# Antibody variants against probable N-acetyltransferase 14

The target is probable N-acetyltransferase 14, or possibly one domain of it. Its site spans helices, strands and loops, mixing charged and hydrophobic side chains.

Target sequence: MPLREIDYGTKDYQQMLDLRYQVLRKPLGLEFTSEELDRGKKDILLGCFDDDELQGCCMLTDKGNGVAKLRQMAVRNGLQGTGIGRMLMIFAETVARDKGFKKLIMHARKSAVGFYEKLGYKIEGDEFLELTIPHYVMEKDL

Starting antibody Fv: VH: QVQLVQSGAEVKKPGASVKVSCKASGYNFLDYYMHWVRQAPGQGLEWMGYILPEEGIIKYNEKFKGKATMTSDTSASTAYMELSSLRSDDTAVYYCARTPIRGRGKDTYWGQGTTVTVSS VL: DIVMTQSPSTLSASVGDRVTITCKASQSVDKWLAWYQQKPGKAPKLLISDATKLQSGVPSRFSGSGSGTEFTLTISSLQPDDFATYFCQQQSSHPYTFGQGTKLEIK

Structure prediction before any mutation:
């Protein structure tokens, strides 16, 4: 599957918004803000495609001091557990290194901790609730 | 130091709209929840919802869906709440409150409140 | 919605008394409960987070306990400055409901 950066405002970007809505927002009754959509211009947007159809996505946000935060990891319903998430993470790490980041962090859902641990991420700190869902901060030096 | 400064008191007629602002300073606006809470005269506190600016997430208490619209301007570190189709029972003090993503409840700060009075 | 019920609704006590305010949730909220103090005309002030965690700058005579569905706020030796209304709030699930309040009147 081709892995590529997604340019803001393109057809690929529209697919990314649709996927994020369906996987991350709709199940929790959440909405996008107009300001968040505008901020996508500054983030690094990543996608995994099959014949130009987006199968999974994530994004990197610069947190300063050489740290990037991985956000909005979404894999198409019915494709979880097929290796798309792993491919996106390997690509995200490559892109982050190329852009000079020294560390990746994320707010991982408790249910996803095992996935990130297999990729070499470590839990940092205590469990917390984000959007009523248990999370951990996880990090890896690049 | 953390500070939340809300816009001034408003007197409105039924059917009008009002937009309350909450200007934040002393912290990174993107890294914290911003909640809205109301308190009608002589009543308890009602959670109205929040925005999480970094994620672009808005959650409303269903009771206020359609009544309240929450927005933010990250460049101005300011949250807004607009109340539409005002009725007399919308008369209340409206607070913004900031909570951290991690360590929920810890280091919670409140704005001073904005009194909205709806009368004919 | 999770209903938070405080008891008592009004409490009269003397300076120096040990005061206990109870908050009961209609379903488990784990440890995700906060206690607030509110004085007339002022915004609420956080006292306790995560059921037991005392907020910085809050006097040590305040303490919180409990988990699941039953929680208490204790003032070990009531002071004149403690005249206020007290609220619990669950932060486990949306909507983040408050208790109805306990008005503490110093006798």
């Amino acid at each position: 599957m081709p892995l590529r950066e997604i340019d803001y405002g393109t057809k690929d970007y529209q697919q990314m918004l649709d996927l994020r809505y369906q996987v991350l927002r709709k199940p929790l009754g959440l909405e996008f803000t107009s300001e968040e959509l505008d901020r996508g211009k500054k983030d690094i947007l990543l996608g995994c495609f099959d014949d130009d159809e987006l199968q999974g996505c994530c994004m990197l946000t610069d947190k300063g001091n050489g740290v990037a935060k991985l956000r909005q990891m979404a894999v198409r319903n019915g494709l979880q557990g097929t290796g798309i998430g792993r491919m996106l993470m390997i690509f995200a790490e490559t892109v982050a290194r190329d852009k000079g980041f020294k560390k990746l962090i994320m707010h991982a859902r408790k249910s996803a901790v095992g996935f990130y641990e297999k990729l070499g991420y470590k839990i940092e700190g205590d469990e917390f609730l984000e959007l009523t869902i248990p999370h951990y901060v996880m990090e890896k030096d690049l | 130091q953390v500070q939340l400064v809300q816009s001034g008191a408003e007197v409105k007629k039924p059917g009008a709209s009002v937009k309350v602002s909450c200007k934040a300073s002393g912290y990174n606006f993107l890294d914290y929840y911003m909640h809205w809470v109301r308190q009608a005269p002589g009543q308890g506190l009602e959670w109205m919802g929040y925005i999480l600016p970094e994620e672009g997430i808005i959650k409303y208490n269903e009771k206020f869906k359609g009544k309240a619209t929450m927005t933010s301007d990250t460049s101005a570190s300011t949250a807004y709440m607009e109340l539409s189709s005002l009725r007399s029972d919308d008369t209340a003090v409206y607070y913004c409150a900031r909570t951290p993503i991690r360590g929920r409840g810890k280091d919670t700060y409140w704005g001073q409140g904005t009194t909205v009075t709806v009368s004919s | 919605d999770i209903v938070m019920t405080q008891s008592p609704s009004t409490l009269s006590a003397s300076v120096g008394d040990r005061v206990t305010i109870t908050c009961k949730a209609s379903q488990s909220v784990d440890k995700w409960l906060a206690w607030y103090q509110q004085k007339p005309g002022k915004a609420p002030k956080l006292l306790i987070s995560d059921a037991t965690k005392l907020q910085s700058g809050v006097p040590s005579r305040f303490s919180g306990s409990g988990s699941g569905t039953e929680f208490t706020l204790t003032i070990s030796s009531l002071q004149p400055d403690d005249f206020a209304t007290y609220f619990c709030q669950q932060q486990s699930s949306h909507p983040y409901t408050f208790g109805q309040g306990t008005k503490l009147e110093i006798k």

None of these antibodies has been made or assayed, so structures and outcomes alike are predictions. Numbering is sequential along each chain, and each variant is compared with its parent, the best design so far.

## Heavy G103P

Problem: Heavy Gly103, in CDR-H3, only grazes target Phe128. Rate G103P for its effect on binding.

Solution: Beneficial, by prediction, and it is carried forward. Proline also just grazes Phe128, so contacts do not explain the gain. Its ring may stiffen the loop in a useful shape.

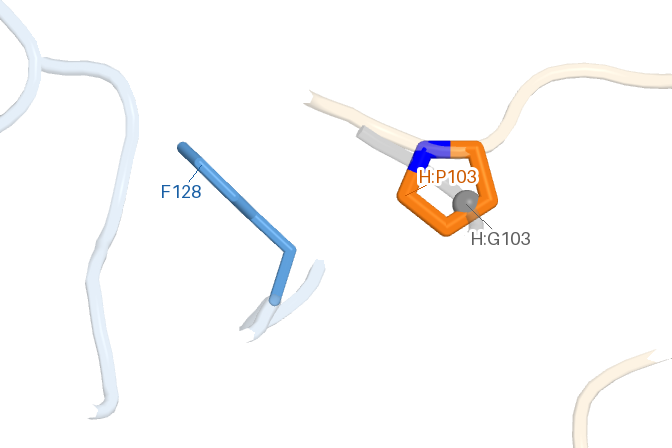
Heavy G103P near target Phe128, with the old residue gray, the new one orange and the target blue. Each close-up shows one of several predicted models, with close polar atoms joined by dashes; some don't hold up in repeat predictions, and the text doesn't count them.

## Heavy I57L/I101F

Problem: Heavy Ile57 (CDR-H2) rests on target Leu30 and Leu131, and heavy Ile101 (CDR-H3) on target His107, Phe128 and Glu130. Would I57L/I101F be preferred over the parent?

Solution: No, the parent is predicted to bind better. Leu57 adds target Arg25, Phe101 loses Phe128, and light Trp32 reaches target Glu127. The aromatic ring may fit poorly, but this pair cannot isolate either replacement.

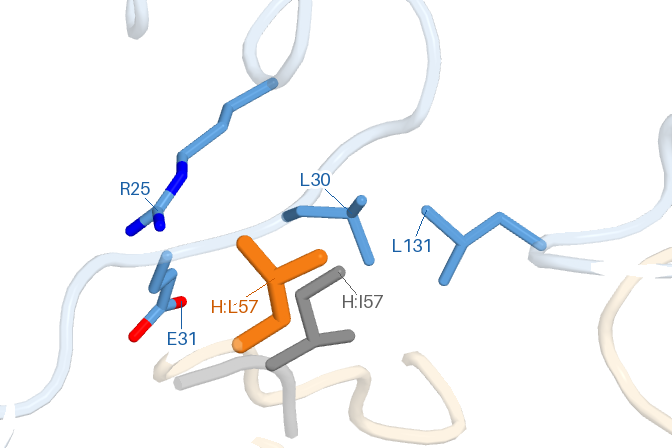
Heavy I57L among target Arg25, Leu30, Glu31 and Leu131.

## Heavy G56D

Problem: Heavy Gly56, in CDR-H2, shares a backbone hydrogen bond with target Thr33. Does G56D improve complementarity?

Solution: No, modelled binding is about unchanged, and the parent stays. Aspartate loses that bond and forms a salt bridge with target Arg39, but also sits against target Glu36. Attraction and repulsion may cancel, though contacts shift elsewhere too.

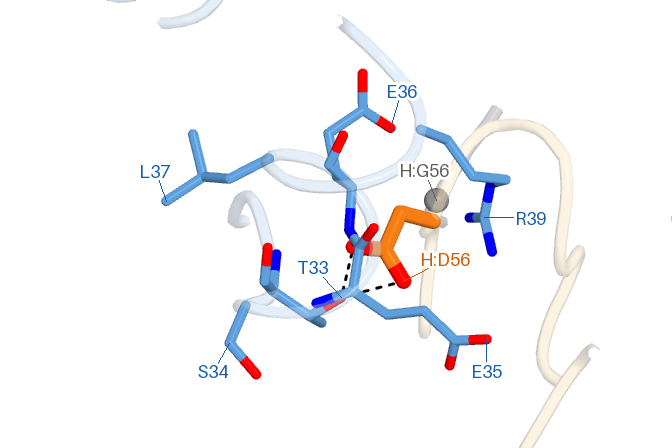
Heavy G56D beside target Thr33, Glu36 and Arg39.

## Heavy E55I

Problem: Heavy Glu55, in CDR-H2, forms a salt bridge with target Arg71 and hydrogen bonds with target Gln72 and Arg25, but lies near the target's like-charged Glu130. Classify E55I as affinity-enhancing, affinity-reducing or neutral.

Solution: Affinity-reducing, as computed, so it is dropped. Isoleucine keeps the backbone bond to Arg25 and touches Gln72, but its side chain offers no charge or hydrogen bond. Losing those probably outweighs any relief from Glu130.

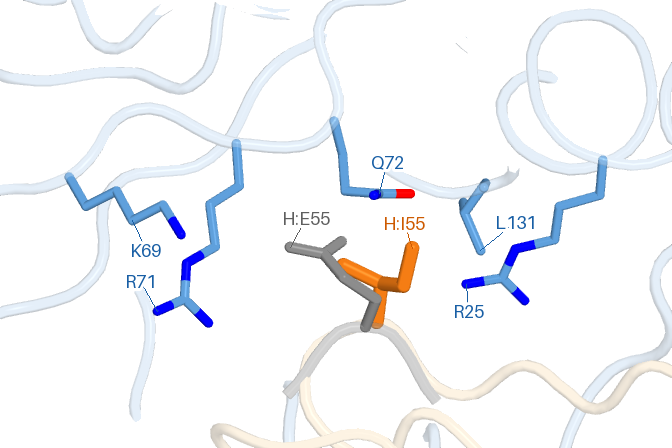
Heavy E55I with target Arg25, Lys69, Arg71 and Gln72.

## Heavy G56M

Problem: The parent still has heavy Gly56, bonded backbone to backbone with target Thr33. Would G56M help or hurt the interaction?

Solution: Neither, really, in the prediction, so glycine stays. Methionine keeps the bond and lies against target Glu36 and Arg39, while nearby heavy residues engage target Glu31. Extra contacts need not make a better design.

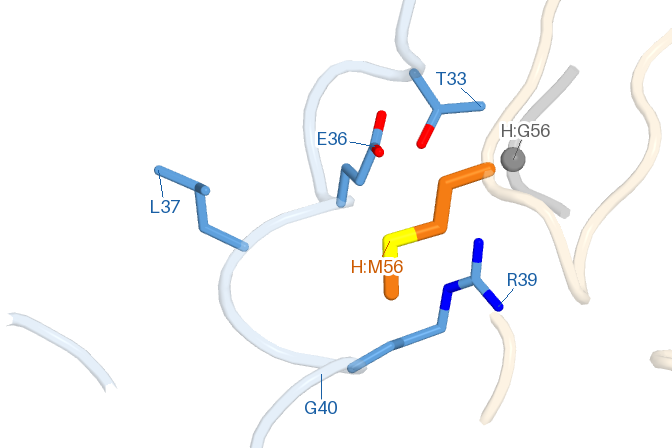
Heavy G56M beside target Thr33, Glu36 and Arg39.

## Heavy I57V

Problem: Heavy Ile57 meets the hydrophobic patch of target Leu30 and Leu131. Rate I57V for its effect on binding.

Solution: Most likely neutral, as modelled, and the parent stands. Valine holds both leucines and adds target Arg25, while heavy Leu52 reaches Leu131. The patch seems to tolerate a slightly smaller branched side chain.

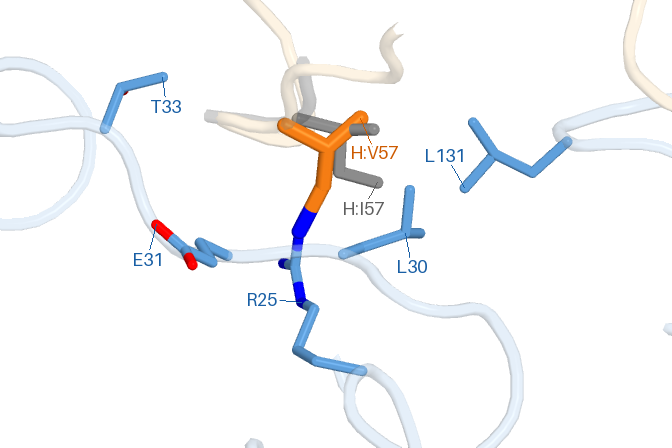
Heavy I57V among target Arg25, Leu30 and Leu131.

## Heavy L30W/R102F

Problem: Heavy Leu30 (CDR-H1) leans on target Arg39. Heavy Arg102 (CDR-H3) forms a salt bridge with target Glu124 and touches target Phe128 and Val137. Would L30W/R102F be preferred over the parent?

Solution: No, the parent is predicted to bind far better. The variant cannot be placed reliably on the target, so its contacts are unknown. Either ring, or both, may be too bulky.

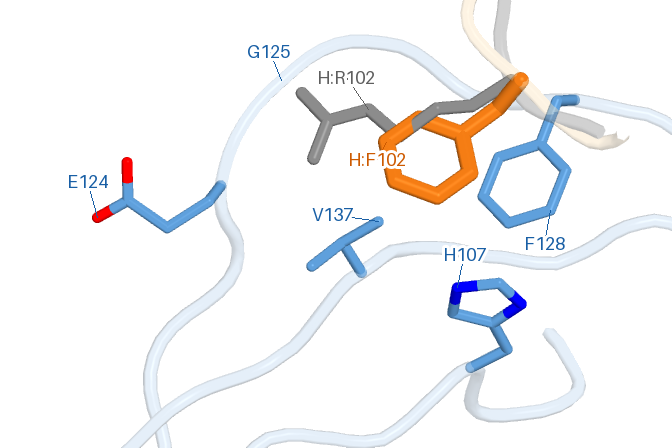
Heavy R102F with target His107, Glu124, Phe128 and Val137.

## Heavy E55D/light Y96F

Problem: Heavy Glu55 engages target Arg25, Arg71 and Gln72, while light Tyr96 (CDR-L3) rests on target Thr132. Does E55D/Y96F improve complementarity?

Solution: Yes, predicted binding improves, and both replacements are carried forward. Asp55 keeps the Arg71 salt bridge and Arg25 backbone bond, loses the Gln72 bond in this model, and remains near target Glu130. Phe96 still meets Thr132. A shorter acid or a ring without its hydroxyl may fit better, but neither can be credited alone.

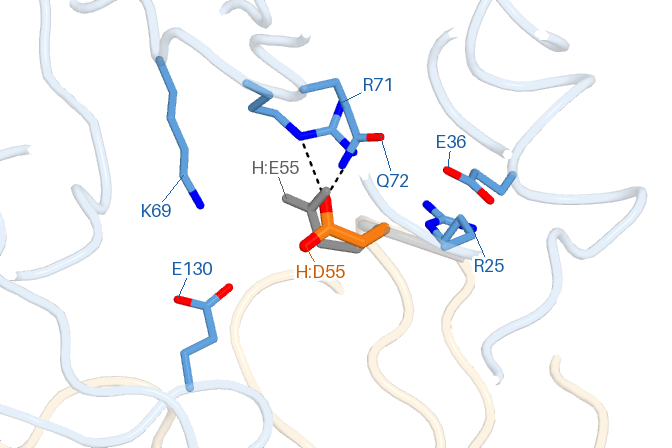
Heavy E55D with target Arg25, Arg71, Gln72 and Glu130.

## Heavy D31K/R104Y

Problem: Heavy Asp31 (CDR-H1) forms a salt bridge with target Lys63, whereas heavy Arg104 (CDR-H3) has no consistent partner. Classify D31K/R104Y as affinity-enhancing, affinity-reducing or neutral.

Solution: Strongly affinity-reducing, by prediction, and it is discarded. No dependable bound structure emerges. Putting a positive charge opposite Lys63 is a plausible cause, although the tyrosine may contribute.

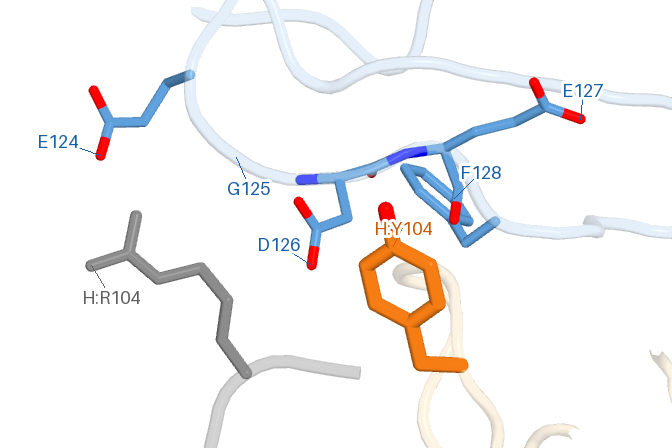
Heavy R104Y, laid onto the parent's pose, near target Glu124, Asp126, Glu127 and Phe128.

## Light H94Y

Problem: Light His94, in CDR-L3, lies against target Thr132. Would H94Y help or hurt?

Solution: Neither, as computed, so histidine stays. Tyrosine makes the same contact, suggesting that either ring serves. Elsewhere, light Asp30 approaches the target's like-charged Glu127.

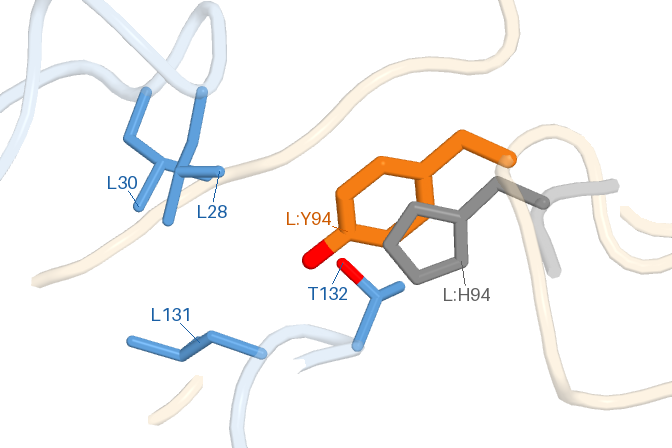
Light H94Y near target Leu30, Leu131 and Thr132.

## Heavy I58L

Problem: Heavy Ile58, in CDR-H2, touches target Thr33. Rate I58L for its effect on binding.

Solution: It is expected to be neutral and is not kept. Leucine retains Thr33 and adds packing and a backbone hydrogen bond with target Glu31. The two similarly sized hydrophobic residues appear interchangeable here.

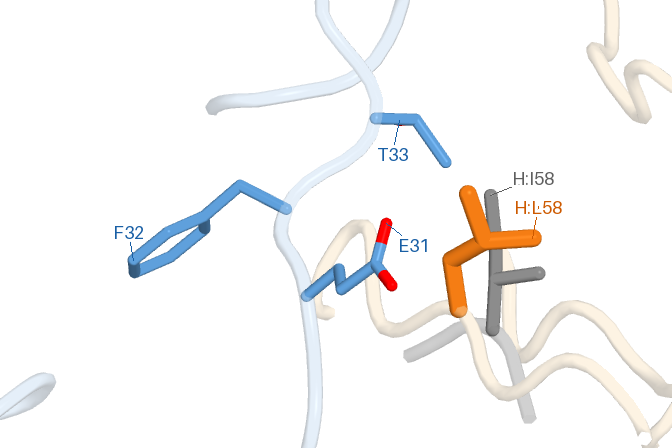
Heavy I58L alongside target Glu31, Phe32 and Thr33.

## Light Q91M

Problem: Light Gln91, in CDR-L3, scarcely reaches target Leu129. Would Q91M be preferred over the parent?

Solution: No, neither is predicted to bind better, and glutamine stays. Methionine makes equally marginal contact, probably too little for its hydrophobicity to matter.

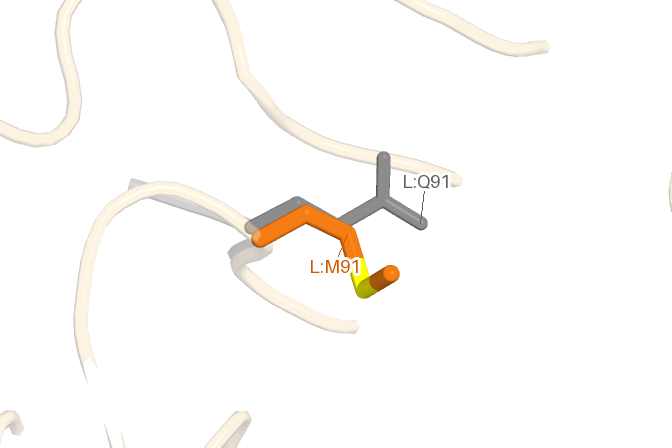
Light Q91M, with no target residue near enough to draw.

## Heavy R102S

Problem: In the current parent, heavy Arg102 contacts target Phe128 and Val137, without the earlier salt bridge. Does R102S improve complementarity?

Solution: Yes, predicted binding improves greatly, and this variant becomes the parent. Serine keeps only Phe128, while heavy Pro103 gains target Asp126. Heavy Ile57 and Ile58 lose target Arg25 and Thr33, respectively. The contacts alone do not explain so large a gain, but a small side chain may let CDR-H3 settle more comfortably.

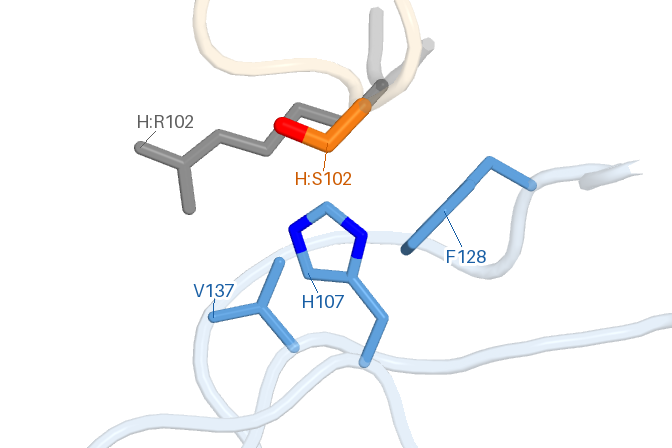
Heavy R102S with target His107, Phe128 and Val137.

## Heavy P103R

Problem: Heavy Pro103 now rests on target Asp126 and Phe128. Classify P103R as affinity-enhancing, affinity-reducing or neutral.

Solution: Affinity-reducing, as modelled, so proline stays. Arginine only brushes both residues and forms no salt bridge with Asp126. Proline outranks both glycine and arginine, which suggests that loop shape matters more here than charge.

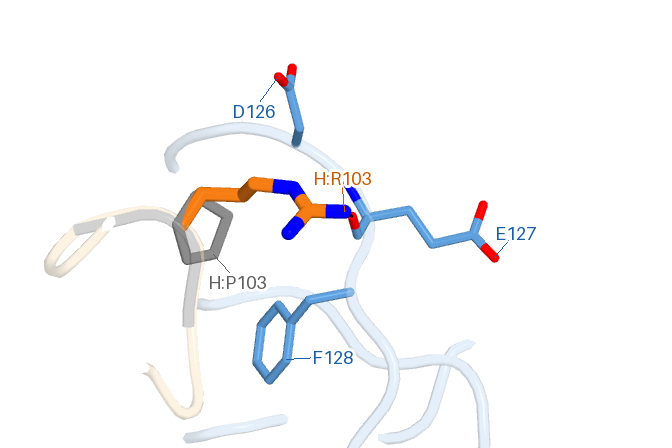
Heavy P103R beside target Asp126, Glu127 and Phe128.

## Heavy I101F

Problem: Heavy Ile101 sits against target His107 and Glu130. Would I101F alone help or hurt?

Solution: It is predicted to hurt badly, and isoleucine stays. Phenylalanine touches the same residues and heavy Ile57 regains target Arg25, so lost contacts are not the explanation. The ring probably suits this space poorly, which may also account for the I57L/I101F result.

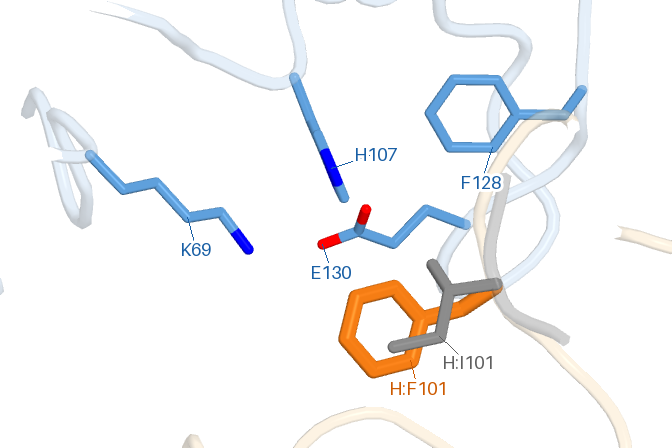
Heavy I101F among target Lys69, His107, Phe128 and Glu130.

## The resulting design

The best design carries heavy E55D/R102S/G103P and light Y96F. It is predicted to bind far better than the start, with a confidently modelled interface.

Final sequence: VH: QVQLVQSGAEVKKPGASVKVSCKASGYNFLDYYMHWVRQAPGQGLEWMGYILPEDGIIKYNEKFKGKATMTSDTSASTAYMELSSLRSDDTAVYYCARTPISPRGKDTYWGQGTTVTVSS VL: DIVMTQSPSTLSASVGDRVTITCKASQSVDKWLAWYQQKPGKAPKLLISDATKLQSGVPSRFSGSGSGTEFTLTISSLQPDDFATYFCQQQSSHPFTFGQGTKLEIK

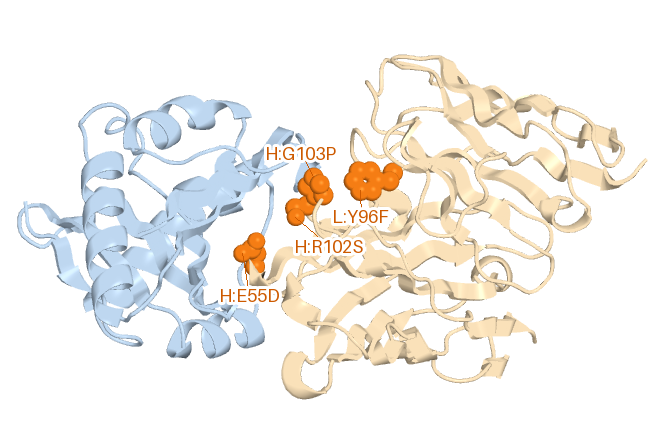
The whole final complex, with the target pale blue, the antibody pale orange and side chains that differ from the start as orange spheres.

## What this target wants

The predictions favor acids facing the target's basic residues: heavy Asp31 at Lys63, heavy Glu54 at Lys63, Lys69 and Arg71, and heavy Asp55 at Arg71. Of these, only position 55 is varied on its own.

In CDR-H3, they favor isoleucine at heavy 101, a small serine at 102 and a rigid proline at 103, together covering target His107, Asp126, Phe128 and Glu130. Isoleucine or valine at heavy 57 suits target Leu30 and Leu131, and rings at light 94 and 96 meet target Thr132. The replacements tried at heavy 56 and 58 and light 91 make little difference.

The predictions argue against isoleucine at heavy 55, phenylalanine at heavy 101 and arginine at heavy 103. They also strongly disfavor heavy L30W/R102F and D31K/R104Y, although the blame within each pair remains unresolved.